# Interface mutations in an antibody Fv designed against DCN1

The target was Defective in cullin neddylation protein 1 (DCN1) from *Yarrowia lipolytica*, a member of a family that helps attach NEDD8 to cullins. The site comprised a hydrophobic pocket formed by helices and loops, with a polar, largely acidic rim.

Target sequence: MVRSDWRAQEIRRVMTFTGSKEKTARDALEKFDWNVEVAIDHILNTPQVDLSGASKVFDKYRNADSDEIDLDGTIQYITDLGLSLEEPTVLAVAMTAGSPSVGTFTRKPFVEGWAAIGGDTLPAQQKLCRSFAESMTSLNADFQKIYKFTYGFLLQEGQRVLPQETAVDYWRLLLTGKYEHLDKWLSFVTEKYKRNISRDAWNMLYEFMLFQAKDPSLESYDEDGAWPSVIDEYVEFLKE

Starting Fv: VH: QVQLQQSGPRLVRPSQTLSLTCAISGDSVSIHIAAWSWIRQSPSRGLEWLGPTYYRSKWANKYAVSVESRITVNPDTSRNQFTLQLNSVTPEDTALYYCARLYLITLGGIYFDYWGQGTLVTVSS VL: QSALTQPASVSGSPGQSITISCTGTSSDVGVYNYVHWYQQHPDKAPKVLLYEVSPRPSGVSSRFSGSKSGNTASLTISGLQAEDQADYHCQSYDSSSTYVFGGGTKLTVL

Modelled complex:
């Protein structure tokens, strides 16, 4: 005698109402404690994103033992994307795929990040990378997101501030050809400031670069304004 | 500026363990955007990368296939240094040993930019 | 034994150009542009000369140039000078062996 599983009957009911596949129906029922009406409402009001394509790309480069893309896998993946390992576009890939640190990708952020923007195949990801490179040619809102992402990406576990040497290297990577006064900023940091870099200092340099682009003489710069002290010190360094 | 200073014995008997230390100044052994490696040099084999380390508590160490069964490289964060241990040495392990840094700026620096001074180790009975 | 093949020695006179070859396989030099060159003077550690086939780090003379064709990378030194007398090593990436070096080339300046 075979007993019917009442869960299978509820899965079929959700599939019938929604036209969804069995997995979609089961996942929704499990999420909402097998409440059929809530699961149906969820499916009908939630866009479905197919993760299988990006998952296949991840599988090509993963270390089978860890189910992560390690340094070797990352080198091979970035090469196959048609990118140089030293170009700033690699940081746009790291942000898109939610990389936790240099030389590593983990499955869930990678798959969800790429799928969300149509990176369902390696050729699609290659095409998106050309778009990323184009968007990174100027100081704009999209580039600012990558710039801000980079600070947290470089922090070690337990670290509250970014080592100055690391910040200098990545300012050169990100800002060469984009900030006219980059050399002066780096000279200020290494010769006068001589401290490790806070997240606020990192983020506020971008805001200052936008301000300075609109007011190159800094006539409207307010020393008593909302700028952090590191920017006040930089402006004073510029006047010397 | 990064400097690598090596120490350890220069004569080791066959079947014993070769143990070398590399002390780092101007950088941290625990910085996760760099890897620290041992490389050896002999007239017959030239330069030979031995391995690795991505210094991260979760990363598996990767070593050259020729030594992977006998080699261990460990960081010592309290002394800012890392060590090489090569077990069961033979005269074929006689070489000039270097420690070196592999700097991982976005992954473009997969070459060794800083090297220790070298330690000539002789394996002889 | 190294995974990459270099000539054991080359020689040239001051002012000449010489080329040092580094031959790998379709699993390393033939696939990746992660080929690097090191210069090593006697009793000194190697120093990077070229990376990723051809770019030069700051401070390296433009007399040093690099190229790659098929499974072979090449280092060319133009306008030879006495201080160029050294050992030269190539390095490549191979995902199964990780970082592989050539056997080294001794350059003698006559």
């Amino acid at each position: 005698m075979v007993r019917s599983d009442w869960r299978a009957q509820e899965i079929r009911r959700v599939m019938t109402f929604t036209g969804s596949k069995e997995k979609t129906a089961r996942d929704a029922l499990e999420k909402f404690d097998w409440n059929v009406e809530v699961a149906i409402d969820h499916i009908l009001n939630t866009p479905q994103v197919d993760l299988s394509g990006a998952s296949k790309v991840f599988d090509k480069y993963r270390n089978a033992d860890s189910d992560e893309i390690d340094l070797d896998g990352t080198i091979q993946y970035i090469t196959d994307l048609g990118l140089s390992l030293e170009e700033p576009t690699v940081l746009a890939v790291a942000m898109t795929a939610g990389s936790p640190s240099v030389g590593t990708f983990t499955r869930k952020p990678f798959v969800e990040g790429w799928a969300a923007i149509g990176g369902d195949t390696l050729p699609a990801q290659q095409k998106l990378c050309r778009s990323f490179a184009e968007s990174m040619t100027s100081l704009n809102a999209d580039f600012q997101k990558i710039y801000k992402f980079t600070y947290g990406f470089l922090l070690q576990e337990g670290q509250r501030v970014l080592p100055q040497e690391t910040a200098v290297d990545y300012w050169r990577l990100l800002l060469t050809g984009k900030y006219e006064h980059l050399d002066k900023w780096l000279s200020f940091v290494t010769e006068k400031y001589k401290r490790n870099i806070s997240r606020d200092a990192w983020n506020m340099l971008y805001e200052f670069m936008l301000f300075q682009a609109k007011d190159p003489s800094l006539e409207s710069y307010d020393e008593d304004g909302a700028w952090p002290s590191v920017i006040d010190e930089y402006v004073e360094f510029l006047k010397e | 500026q990064v400097q690598l200073q090596q120490s350890g014995p220069r004569l080791v008997r066959p079947s014993q363990t070769l143990s070398l230390t590399c002390a780092i100044s101007g950088d941290s052994v625990s910085i996760h955007i760099a890897a620290w490696s041992w490389i050896r040099q002999s007239p017959s084999r030239g330069l030979e990368w031995l391995g690795p380390t991505y210094y991260r508590s979760k990363w598996a160490n990767k070593y050259a296939v020729s030594v992977e069964s006998r080699i261990t490289v460990n960081p010592d964060t309290s002394r800012n240094q890392f060590t090489l241990q090569l077990n069961s040495v033979t005269p074929e392990d006689t070489a000039l040993y270097y420690c070196a840094r592999l700097y991982l700026i976005t992954l473009g620096g997969i070459y060794f930019d800083y090297w220790g001074q070298g330690t000539l180790v002789t394996v002889s009975s | 034994q190294s995974a990459l093949t270099q000539p054991a020695s080359v020689s040239g006179s001051p002012g000449q150009s010489i080329t040092i070859s580094c031959t790998g396989t379709s699993s390393d030099v033939g696939v990746y542009n992660y080929v690097h060159w090191y210069q090593q003077h006697p009793d000194k550690a190697p120093k990077v000369l070229l990376y990723e086939v051809s770019p030069r780090p700051s401070g390296v003379s433009s007399r040093f140039s690099g190229s790659k064709s098929g499974n072979t990378a090449s280092l060319t030194i133009s306008g030879l000078q006495a201080e160029d007398q050294a050992d030269y090593h190539c390095q490549s990436y191979d995902s199964s062996s990780t970082y592989v070096f050539g056997g080294g080339t001794k350059l003698t300046v006559l």

All structures, and all judgments of whether binding rose, fell or held, were computed rather than measured. Each mutant was built on the baseline, the best design up to that point, and compared with it. Numbering is sequential along each chain and follows no antibody scheme. Antibody residues are marked VH or VL, and unmarked residues belong to DCN1.

## The CDR-H3 loop and its surroundings

VH H32S/G108Y with VL Y34L was predicted to weaken binding. In the starting design, VH H32 hydrogen-bonded to the L154 backbone, VH G108 formed a main-chain hydrogen bond with L85, and VL Y34 lay against I75 and L85 while bonding to T79. The mutant could not be placed reliably on the target. A tyrosine may have been too bulky where glycine approached L85 so closely, but the three mutations were not separated here.

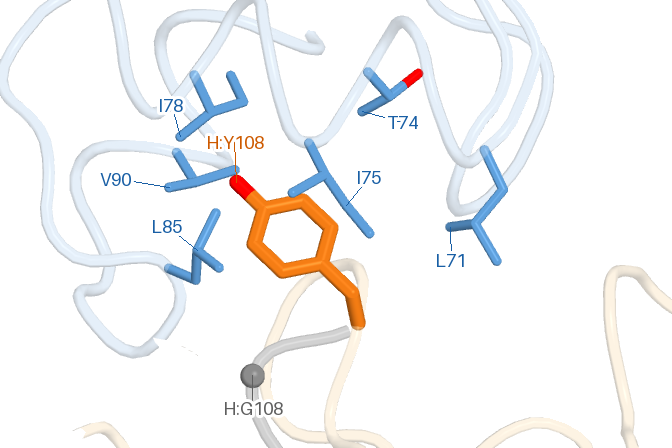
VH G108Y near L71, I75 and L85, with the old binder overlaid on the new pose, the old residue in gray, the new one in orange and target residues in blue. Dashes in these pictures mark polar contacts in a single prediction; some don't hold up in repeat predictions, and the text doesn't count them.

VH L104Y/G108F with VL P55L ranked far worse than the starting design. VH L104 had rested against L71 and V102, whereas VL P55 had no persistent contact. Again, no dependable pose emerged. Both mutants had put an aromatic ring in place of VH G108, which suggested crowding near L85, and enlarging VH L104 may have added to it. The starting design remained the baseline.

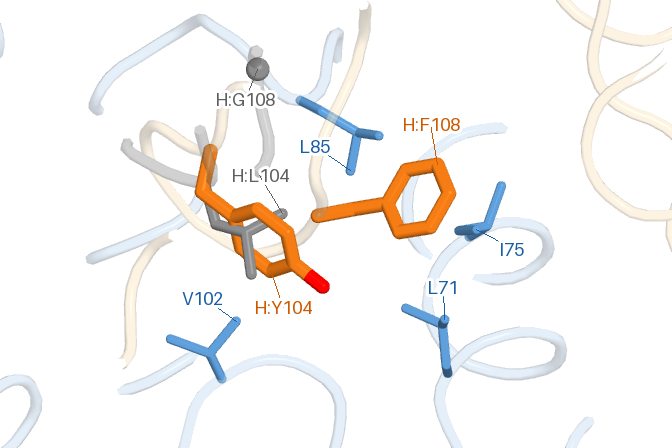
VH L104Y/G108F with L71, I75, L85 and V102, the old binder overlaid on the new pose.

## The acidic rim

With VH A60Y and VL V31R/P55K, predicted binding was improved. None of the original residues had engaged DCN1 consistently. Now VH Y60 hydrogen-bonded to E68, VL R31 formed a salt bridge with D80, and VL K55 formed one with E86. Longer side chains able to donate hydrogen bonds plausibly suited these carboxylates, although no single mutation could be credited. A few contacts lapsed elsewhere, including that of VH L107 with T74. This mutant became the baseline.

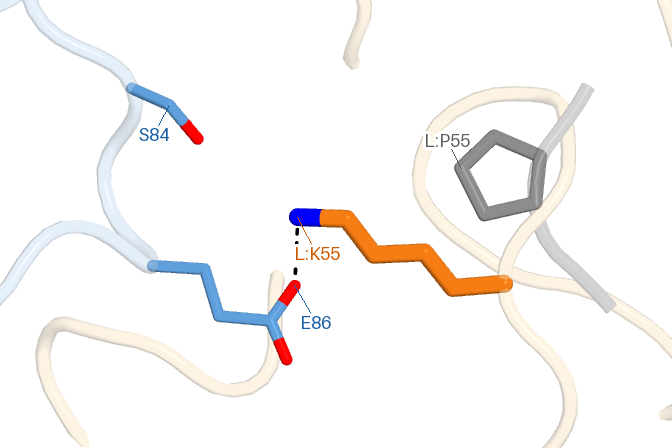
VL P55K beside S84 and E86.

## The hydrophobic pocket and its edges

VH H32N/L107F with VL E52Y left predicted binding essentially unchanged. Whereas VH L107 had leaned on L85, the phenylalanine reached into the pocket among T74, I78, V90, F105, F153 and their neighbors. VH N32 bonded to the backbone of L155 as well as L154, and VL Y52 removed a negative charge near E86 but gave up a hydrogen bond to S84. These seemingly useful contacts did not explain the lack of gain, and the mutant was not kept.

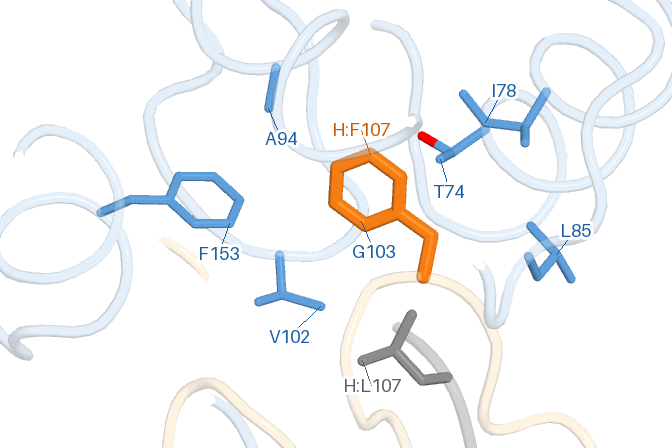
VH L107F among T74, I78, L85, V102 and F153, the old binder overlaid on the new pose.

VH Y103N/T106M ranked about level with the baseline and was set aside. VH Y103 had only grazed T166 and D169, and the asparagine made no lasting contact. VH M106 preserved the main-chain hydrogen bond to Y170 and added packing against E86, E87 and L173. Losses elsewhere, including the bond from VH Y60 to E68, may have offset that packing.

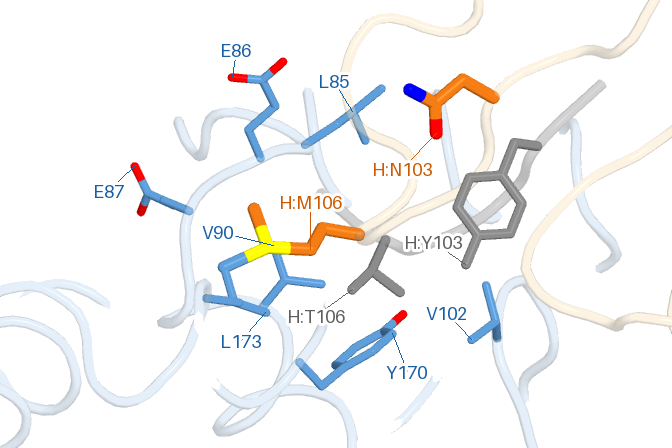
VH Y103N/T106M with E86, E87, Y170 and L173.

VH I31S/Y103K/L107M was predicted to strengthen binding. VH S31 turned a glancing contact with Q156 into a hydrogen bond, and VH K103 formed a salt bridge with D169. VH M107 exchanged the leucine's contact with L85 for packing against T74, V90, G103, F105 and F153. A flexible, unbranched methionine suits such a pocket, but phenylalanine had also filled it in a mutant with no net benefit, so the polar changes may have mattered as much. All three mutations were carried forward.

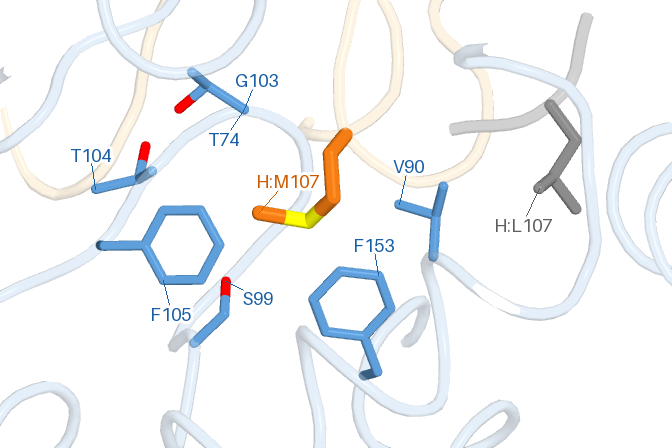
VH L107M among T74, V90, G103, F105 and F153, the old binder overlaid on the new pose.

## The loops bearing Q156 and E86

VH H32S, tested alone, was neither favored nor disfavored by the calculation. The histidine had lain against S101 and Q156, with its backbone bonded to Q156, while the smaller serine only brushed this surface. New hydrogen bonds elsewhere, including one from VH Y55 to E157, may have compensated. The baseline kept histidine.

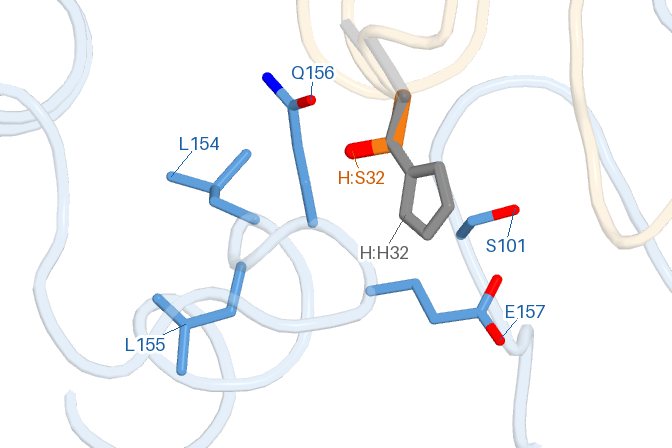
VH H32S near S101, L154, L155 and Q156.

For VH H32M, predicted binding was also unchanged. Methionine reproduced the histidine's packing against S101 and Q156 and retained the main-chain bond to Q156. The imidazole ring thus appeared dispensable, but methionine offered no advantage and was not adopted.

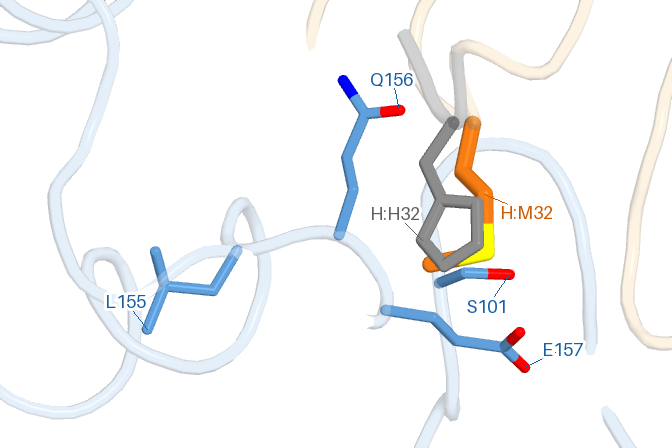
VH H32M near S101, L155, Q156 and E157.

VH G109R was predicted to bind about as well as the baseline and was not retained. The glycine had made marginal contact with L71, I75 and L85, whereas the arginine formed a salt bridge with E86. That carboxylate had already acquired a partner in VL K55, so another cation may have added too little to repay the cost of ordering a long side chain.

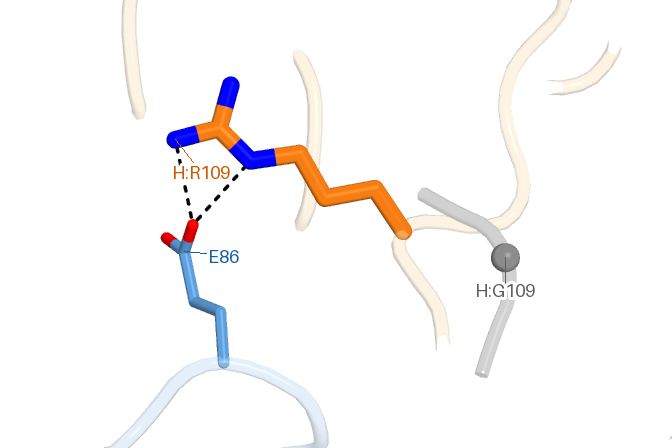
VH G109R beside E86.

VH H32N on its own ranked slightly better and entered the baseline. Asparagine gave up the packing against S101, stayed against Q156 and hydrogen-bonded to the backbones of L154 and L155. Its short amide probably matched this stretch of main chain in a way that serine and methionine had not. The benefit was small, and none had been evident when this mutation accompanied VH L107F and VL E52Y.

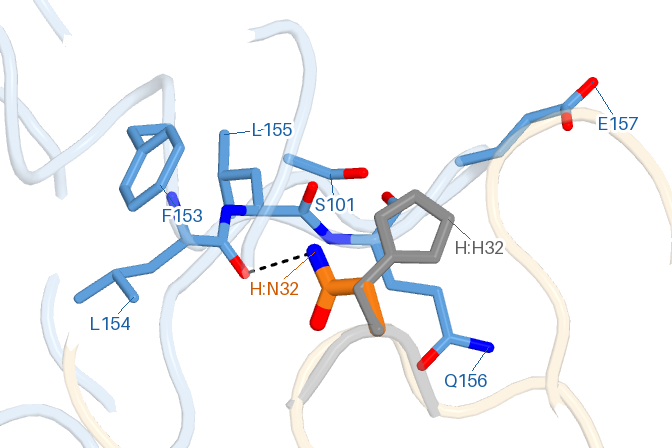
VH H32N with S101, L154, L155 and Q156.

## The helix bearing D72 and the interface periphery

VH P52R was predicted to bind better. The proline had made no sustained contact, whereas the arginine lay along L71 and formed a salt bridge with D72. Its aliphatic stem and charged tip seemed well matched to these adjacent hydrophobic and acidic residues. Elsewhere, VH M107 gained a main-chain hydrogen bond with G103, and VL Y34 lost its bond to T79. The mutation was carried forward.

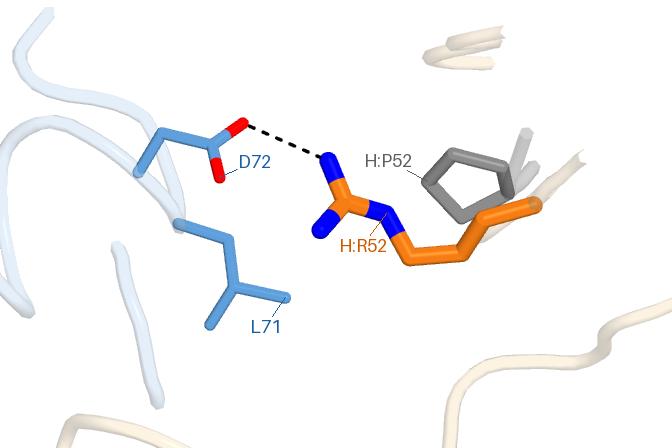
VH P52R beside L71 and D72.

VL Y51D made no appreciable difference to predicted binding. This framework tyrosine had both packed against and hydrogen-bonded to E86, and the aspartate instead put a negative charge beside it. The expected penalty may have been balanced by changes elsewhere, including a new salt bridge between VH R101 and E165. The tyrosine was kept.

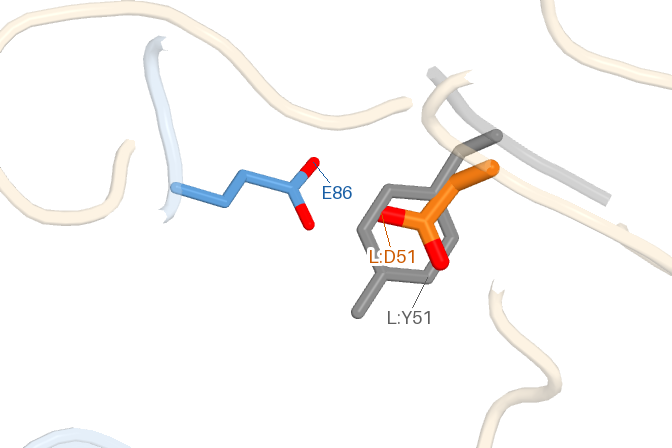
VL Y51D beside E86.

VH Y54H with VL R31T/Y93K was strongly disfavored by the calculation. VH H54 still touched L71 but lacked the tyrosine's hydrogen bond to its backbone. VL T31 lost the salt bridge with D80, and VL K93 stayed against I75 but bonded to Q76 instead of D72. The salt bridge from VH K103 to D169 also disappeared. The combined loss of links to the acidic rim was a likely cause, and the baseline stood.

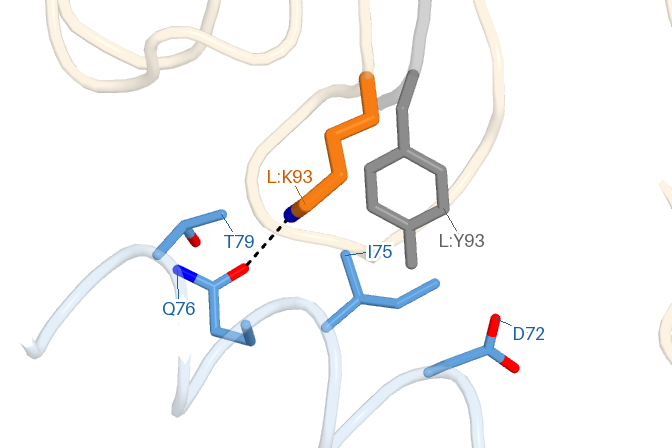
VL Y93K with D72, I75, Q76 and T79.

VH I33V/Y54V with VL Y34L ranked about the same as the baseline and was not adopted. The smaller residues loosened the contact of VH I33 with T166, removed that of VH Y54 with L71 and dropped that of VL Y34 with I75. New contacts, such as VH M107 with I78, may have compensated. This tolerance suggested that the preceding mutant had suffered mainly from its VL mutations. Together with the neutral VH H32S, it also pointed to VH G108Y as the liability in the first mutant, although the baselines differed.

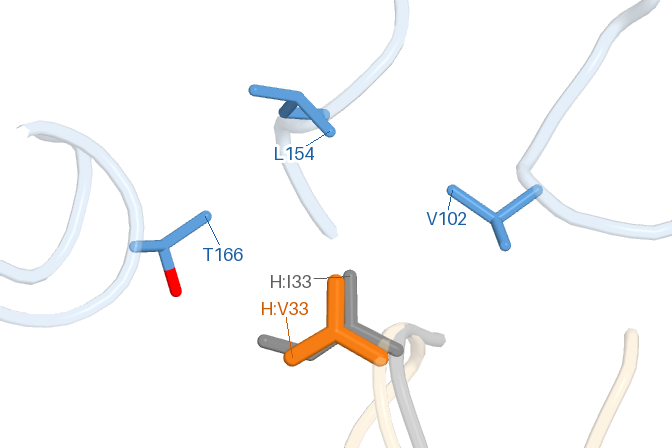
VH I33V near V102, L154 and T166.

## The interface as a whole

The best design was the baseline reached with VH P52R. It carried VH I31S/H32N/P52R/A60Y/Y103K/L107M and VL V31R/P55K, ranked far better than the starting Fv and had a confidently predicted interface.

Final Fv: VH: QVQLQQSGPRLVRPSQTLSLTCAISGDSVSSNIAAWSWIRQSPSRGLEWLGRTYYRSKWYNKYAVSVESRITVNPDTSRNQFTLQLNSVTPEDTALYYCARLKLITMGGIYFDYWGQGTLVTVSS VL: QSALTQPASVSGSPGQSITISCTGTSSDVGRYNYVHWYQQHPDKAPKVLLYEVSKRPSGVSSRFSGSKSGNTASLTISGLQAEDQADYHCQSYDSSSTYVFGGGTKLTVL

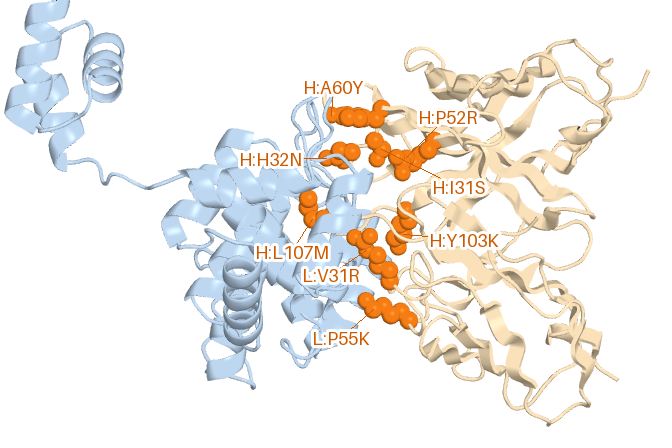
The whole final complex, with DCN1 in pale blue, the Fv in pale orange and side chains that differ from the start as orange spheres.

The predictions favored a hydrophobic CDR-H3 center surrounded by partners for the acidic rim. At the center, VH M107 occupied the pocket lined by V90, F105 and F153, VH L104 covered L71 and V102, and VH T106 hydrogen-bonded to Y170 and the L85 backbone. Around it, long basic side chains were favored at VH 52 facing D72, VH 103 facing D169, VL 31 facing D80 and VL 55 facing E86, though only the first was tested alone. Neutral hydrogen-bonding residues completed the interface: VH N32 at the L154 backbone, VH Y60 at E68 and VL Y93 at D72.

The calculations argued against aromatic residues in place of VH G108 and against giving up VL R31 and VL Y93 together, both inferences from combined mutants. Extra packing or another cation near E86 did not by itself ensure a gain. Added positive charge accompanied better predicted binding chiefly where a previously unengaged position could reach a rim carboxylate.